Q: The target is a YmaF family protein from Halanaerobiales, with this sequence: MGKYQRDRERRRDPRDPGCPRRPGRTKNENPDFPDFPDFPDFPDIPEPERRQHVHNYRGITSYDDRHRHRFEGQTGRPIHNGDTHYHNYQGVTTTDDGHQHHYRGRTGPAINTRRGHIHEMAGETSLNDGHRHNYEESTSRPIPE

The starting design is a 63-residue minibinder: QSPYTLKMYEYIRKKLKYWLLDFIDDVTEDAKKYSIEEAKEMRKIARKMLKIYEEIYKKLISQ

Where does it sit on the target?

A: Its two helices lie across several strands and nearby loops. Helix 1 meets a phenylalanine-rich target loop around F39 and an arginine-rich patch including target R114, R115 and R141. Helix 2 faces the strands carrying target I60 and E137. The structures are computed rather than measured, and every outcome reflects a model's assessment of the predicted interface.

Q: With that binder as the working design, what does K15I/D26Q/E37W do?

A: It is predicted to bind about as well, so the changes are dropped. Position 15 moves from target F39 to F42, and Q26 trades salt bridges for a hydrogen bond to target R115. W37 loses the bridge to target R70 but rests against R68. Gains and losses may cancel.

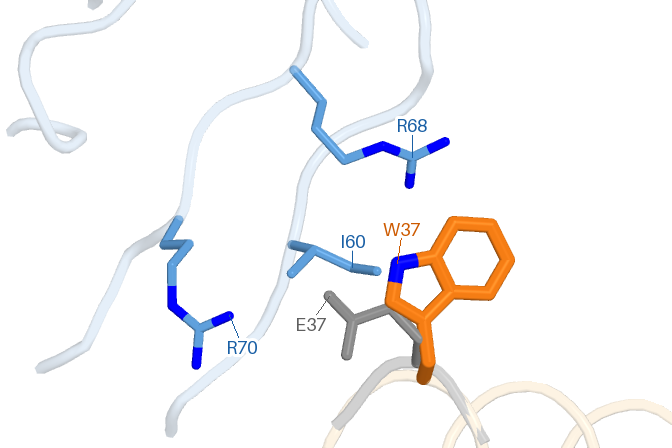
E37W beside target I60, R68 and R70, with the old side chain gray, the new one orange and target residues blue. In every panel, a dashed line is a polar contact in that particular model; the text goes by what most predictions agree on, which may be fewer bonds.

Q: What about L16G in helix 1?

A: Predicted binding is worse. L16 has no lasting target contact, yet the glycine design cannot be placed reliably. Glycine's flexibility may destabilize the helix.

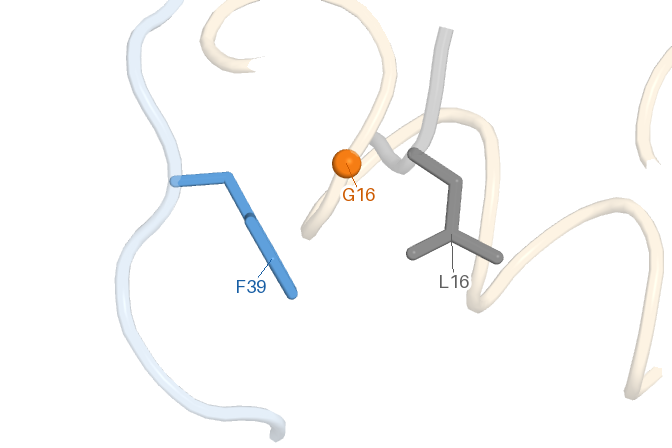
L16G laid onto the earlier design's pose, with target F39.

Q: And K7T, near the start of that helix?

A: Predicted binding is essentially unchanged, and K7 stays. The lysine only grazes target F33 and threonine makes no regular contact, so little seems at stake.

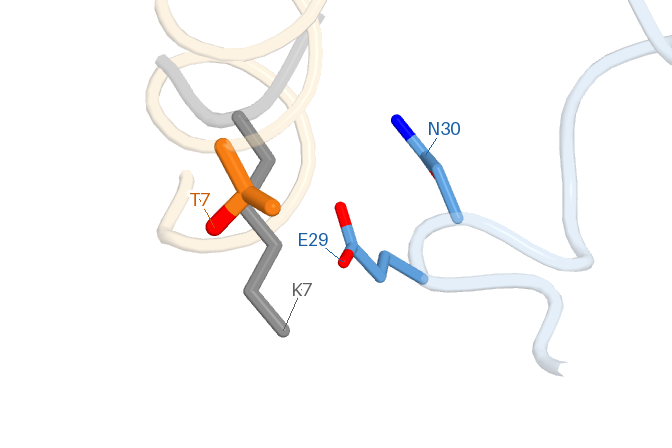
K7T with target E29 and N30.

Q: How does L21F fare?

A: It is predicted to bind better and becomes the working design. Both side chains lie against target I111, and the larger ring may cover that hydrophobic spot more fully, although binder D26 loses its bridge to target R115.

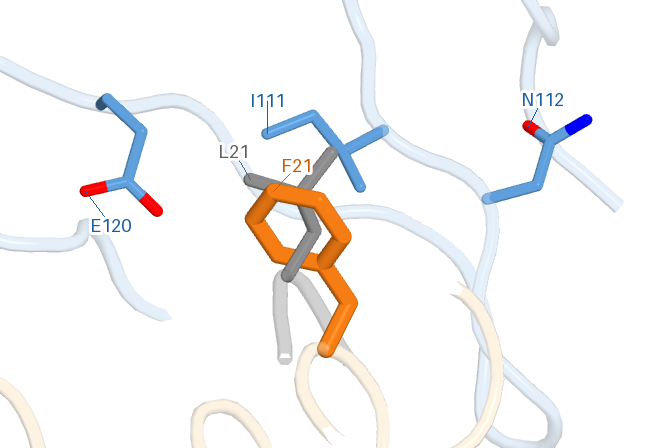
L21F with target I111, N112 and E120.

Q: What happens with Y4R/K7W/D25E?

A: This design is predicted to bind worse, and its placement is uncertain. Y4 and K7 make little contact beforehand, whereas D25 hydrogen-bonds to target T113, touches I118 and pairs with R141. The longer glutamate may fit poorly, but the effects cannot be separated.

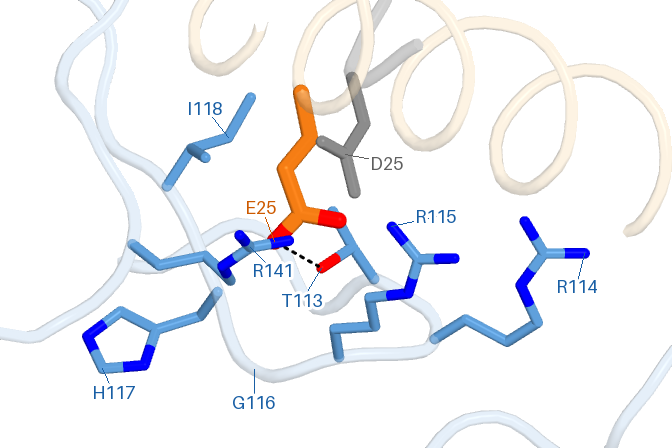
D25E with target residues including T113, I118 and R141.

Q: And D25W alone?

A: Predicted binding is far worse, with no dependable pose. Tryptophan removes the charge that pairs with target R141 and is probably too bulky beside target T113 and I118.

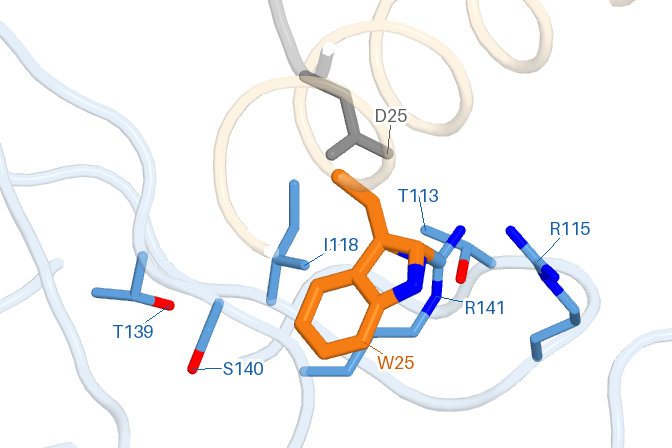
D25W with target residues including T113, I118 and R141.

Q: What does K7Q/W19L/D22Y do?

A: It is predicted to bind much worse, and the complex is uncertain. In the working design, K7 and W19 lack consistent contacts, while D22 engages both the charge and backbone of target R114. Losing that aspartate is a plausible cause, though not isolated.

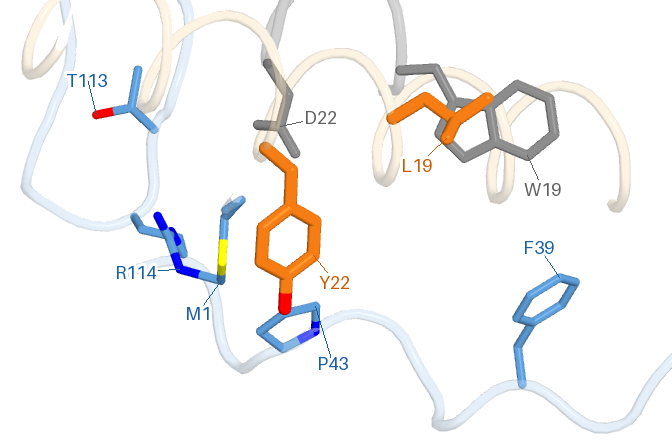
D22Y and W19L with target residues including F39, T113 and R114.

Q: In helix 2, what about K40H?

A: It is predicted to bind far better and is carried forward. Lysine hydrogen-bonds to the backbone of target I60 and E136 and forms a salt bridge with E137. Histidine stays against target I60 and hydrogen-bonds to E137, so a compact polar ring may suit this strand surface. Binder F21 also reaches target E120, and binder E41 pairs with target R68.

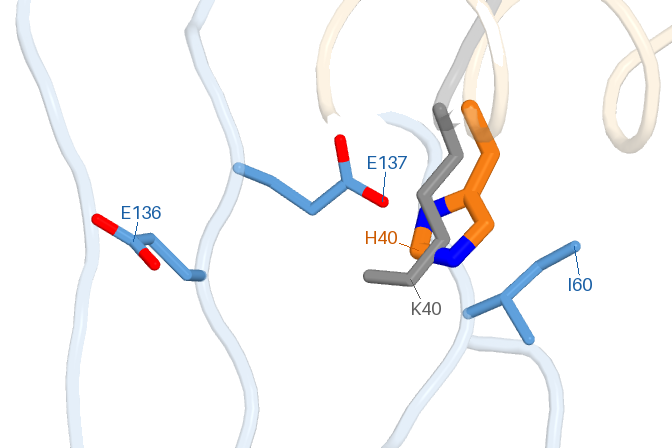
K40H with target I60, E136 and E137.

Q: How does W19D/D25I/A31E compare?

A: Predicted binding is better, and all three changes join the working design. W19 only brushes target F39, while D19 pairs with target R114. I25 gives up aspartate's polar bonds but still nestles against target T113, I118 and R141. In the binder's loop, E31 meets target R58 more fully than alanine. The pose also shifts, bringing binder Y4, K7 and M8 onto target F39. No single change can take the credit.

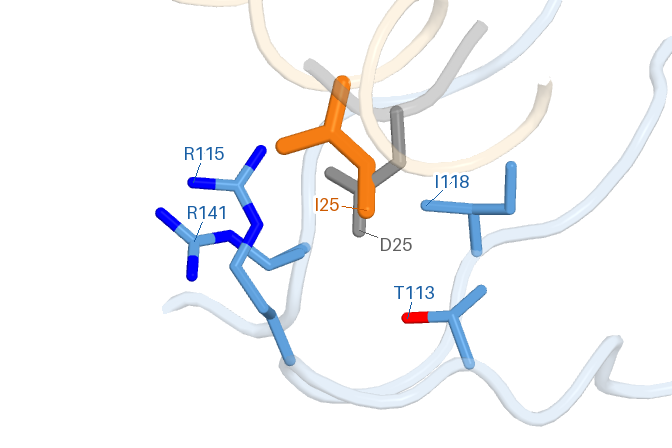
D25I with target T113, R115, I118 and R141.

Q: What about P3K/E31P/R43K?

A: The prediction is for much worse binding. K3 adds only a glancing contact with target N30, and P31 largely withdraws from target R58. K43 keeps the bridge to target E137 but loses arginine's contacts with target S138 and the R58 backbone. Helix 1 also loses contacts with target F39, so several losses may contribute.

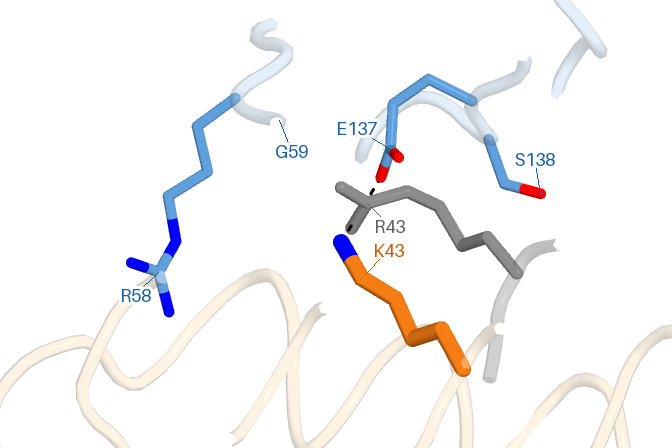
R43K with target R58, G59, E137 and S138.

Q: And M8I?

A: It is predicted to bind far worse and has no reliable placement. Flexible methionine rests against target F39. Isoleucine branches near the backbone and may be unable to reach the ring in the same way.

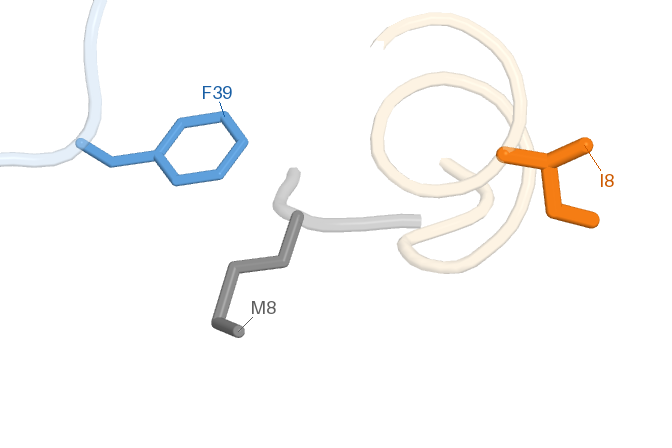
M8I laid onto the earlier design's pose, with target F39.

Q: What does D19Y/D26Q/E29L do?

A: Predicted binding is much worse, and the pose moves. The three acids lose their salt bridges to target R114, R115 and R141, respectively. Y19 still touches target R114, Q26 hydrogen-bonds to target R115, and L29 lies against target T139 and S140. These neutral contacts apparently cannot replace the charge pairing.

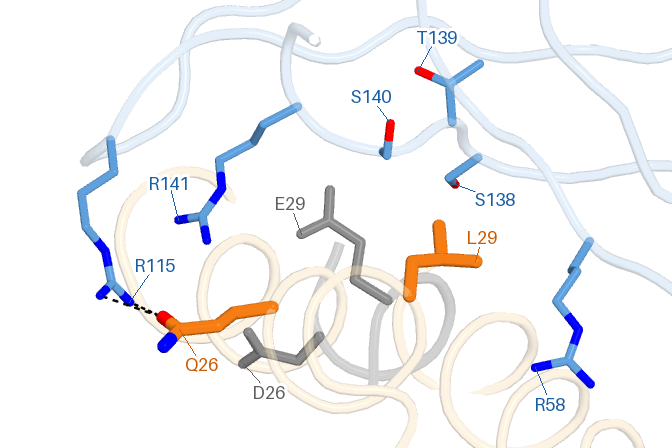
E29L and D26Q with target residues including R115, T139, S140 and R141.

Q: How about Y18L, midway along helix 1?

A: This design is predicted to bind far worse. Leucine still touches target F42, I45, T113 and R114, but a backbone hydrogen bond with R114 disappears, as do some contacts elsewhere in both helices. Tyrosine's size and polarity may help seat the binder between these loops.

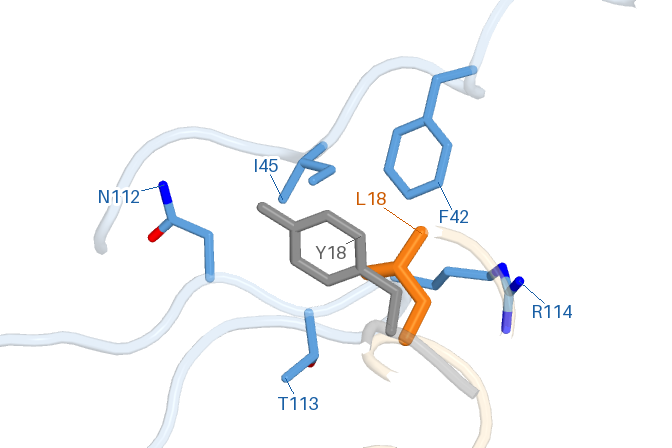
Y18L with target F42, I45, N112, T113 and R114.

Q: And E29Q by itself?

A: Much worse binding is predicted. Glutamate holds target R141 through both charge and backbone. Glutamine instead hydrogen-bonds to target E137 and the backbone of R58 and S138, in a shifted pose. Since the side chains are similar in size, the charge probably matters.

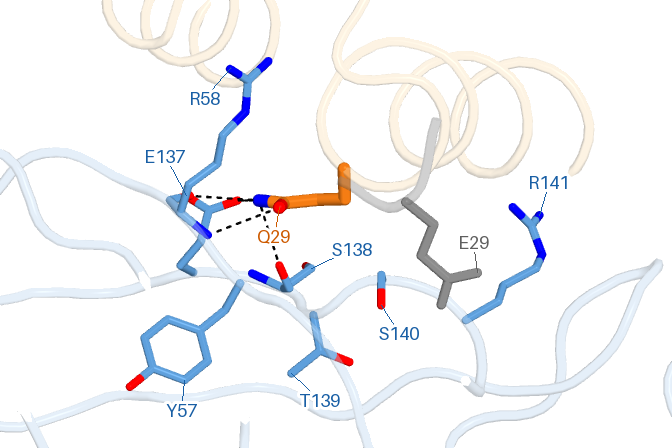
E29Q with target residues including R58, E137, S138 and R141.

Q: What happens with D19Y/D26N/H40R?

A: It is predicted to bind far worse. Y19 loses target R114, N26 replaces the salt bridge to target R115 with a hydrogen bond, and R40 keeps target I60 but loses E137. Any of these could contribute.

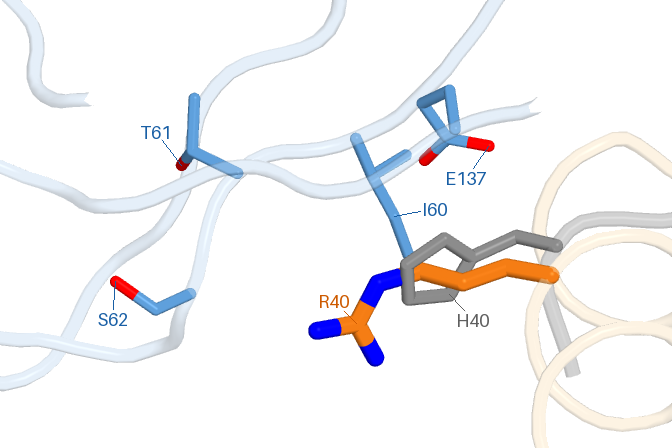
H40R with target I60, T61, S62 and E137.

Q: What about M8V?

A: Predicted binding is far worse. The pose shifts, valine meets target F36 instead of F39, and binder Y4 and K7 also leave that ring. As with isoleucine, branching near the backbone seems a poor fit.

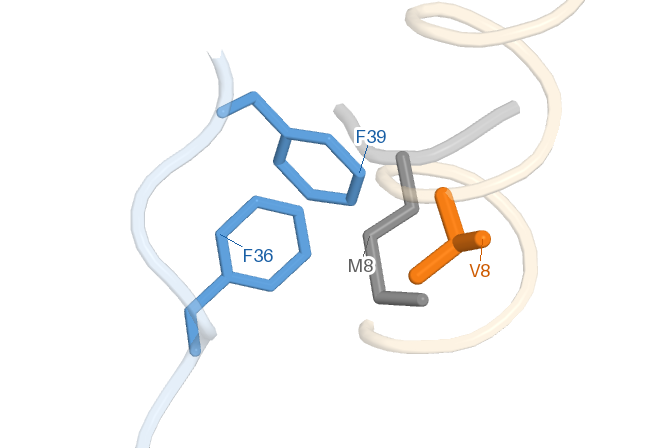
M8V with target F36 and F39.

Q: How does R13Y/F21L/Y53N fare?

A: It is predicted to bind better and becomes the working design. L21 touches target I111 and T113 just as F21 does, and positions 13 and 53 have no persistent target contact before or after. The contacts do not explain the gain, and leucine cannot be credited, especially as L21F alone is favored in the earlier setting.

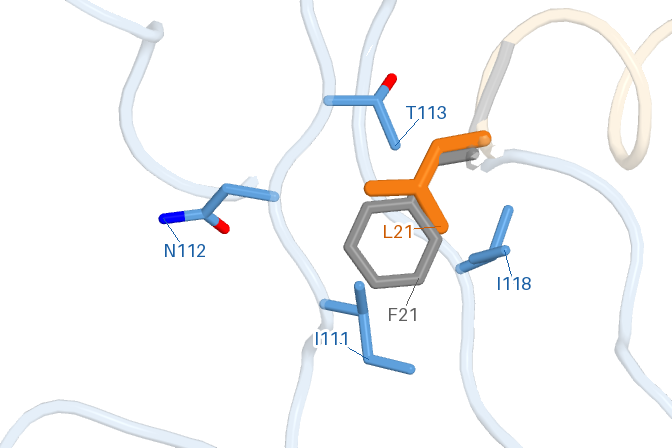
F21L with target I111, N112, T113 and I118.

Q: And M8F/D22Y/E29S?

A: This design is predicted to bind much worse. F8 keeps target F39, but Y22 loses the bridges to target R114 and R115, and S29 lets go of target S140 and R141. Binder Y4 also loses its loop contacts. The missing acids are likely causes, though F8 may contribute.

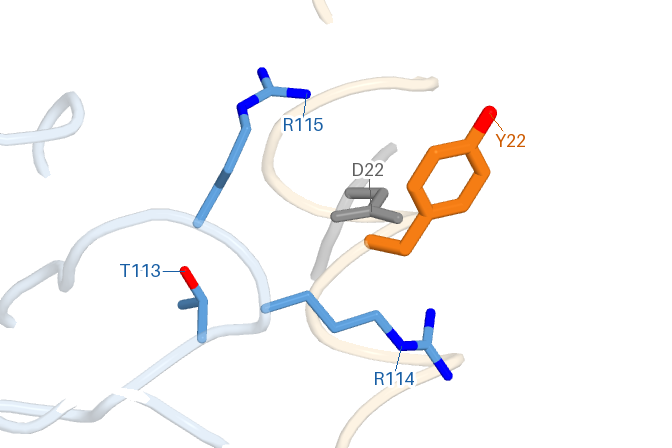
D22Y with target T113, R114 and R115.

Q: What does I36L do in helix 2?

A: Predicted binding is about the same, so I36 stays. Both residues cover target R58, G59, I60 and R70, suggesting that this surface accepts either hydrophobic shape.

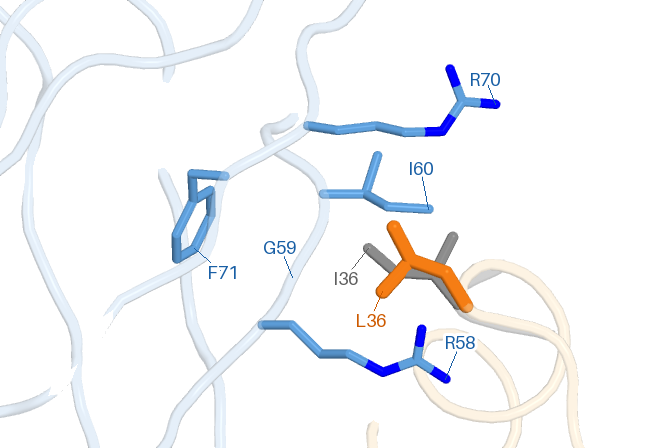
I36L with target R58, G59, I60, R70 and F71.

Q: Which design ranks highest overall?

A: The one carrying R13Y/W19D/D25I/A31E/K40H/Y53N, with position 21 back at leucine. It is predicted to bind far better than the start, with a confidently modelled interface: QSPYTLKMYEYIYKKLKYDLLDFIIDVTEDEKKYSIEEAHEMRKIARKMLKINEEIYKKLISQ

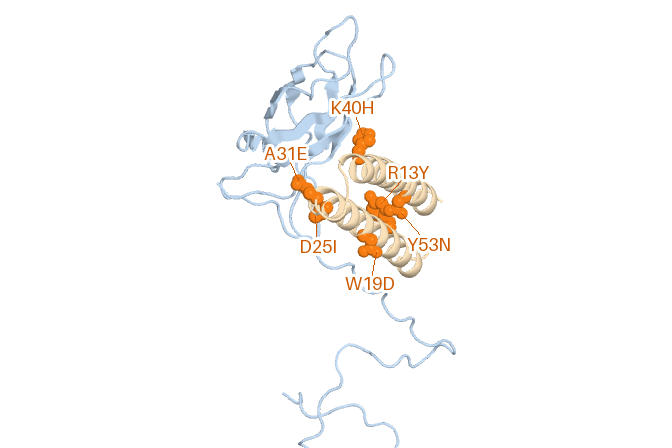
The final complex, with the target pale blue, the binder pale orange and side chains that differ from the start as orange spheres.

Q: So what does this target want from a binder?

A: The predictions favor acids along helix 1 facing the target's arginines: D19, D22 and D26 toward target R114 and R115, and E29 toward target R141. Of these, only E29 is tested alone. They also favor methionine at position 8 against target F39, tyrosine at 18 between the loops, and a hydrophobic residue at 21 against target I111. Position 25 accommodates aspartate or isoleucine.

On the target's strands, the favored arrangement has binder E31 beside target R58, isoleucine or leucine at 36 over target I60, and binder H40 and R43 engaging target E137. Histidine has the clearest individual support.

The predictions argue against neutralizing the helix 1 acids, and against isoleucine or valine at 8, glycine at 16, leucine at 18 and tryptophan at 25.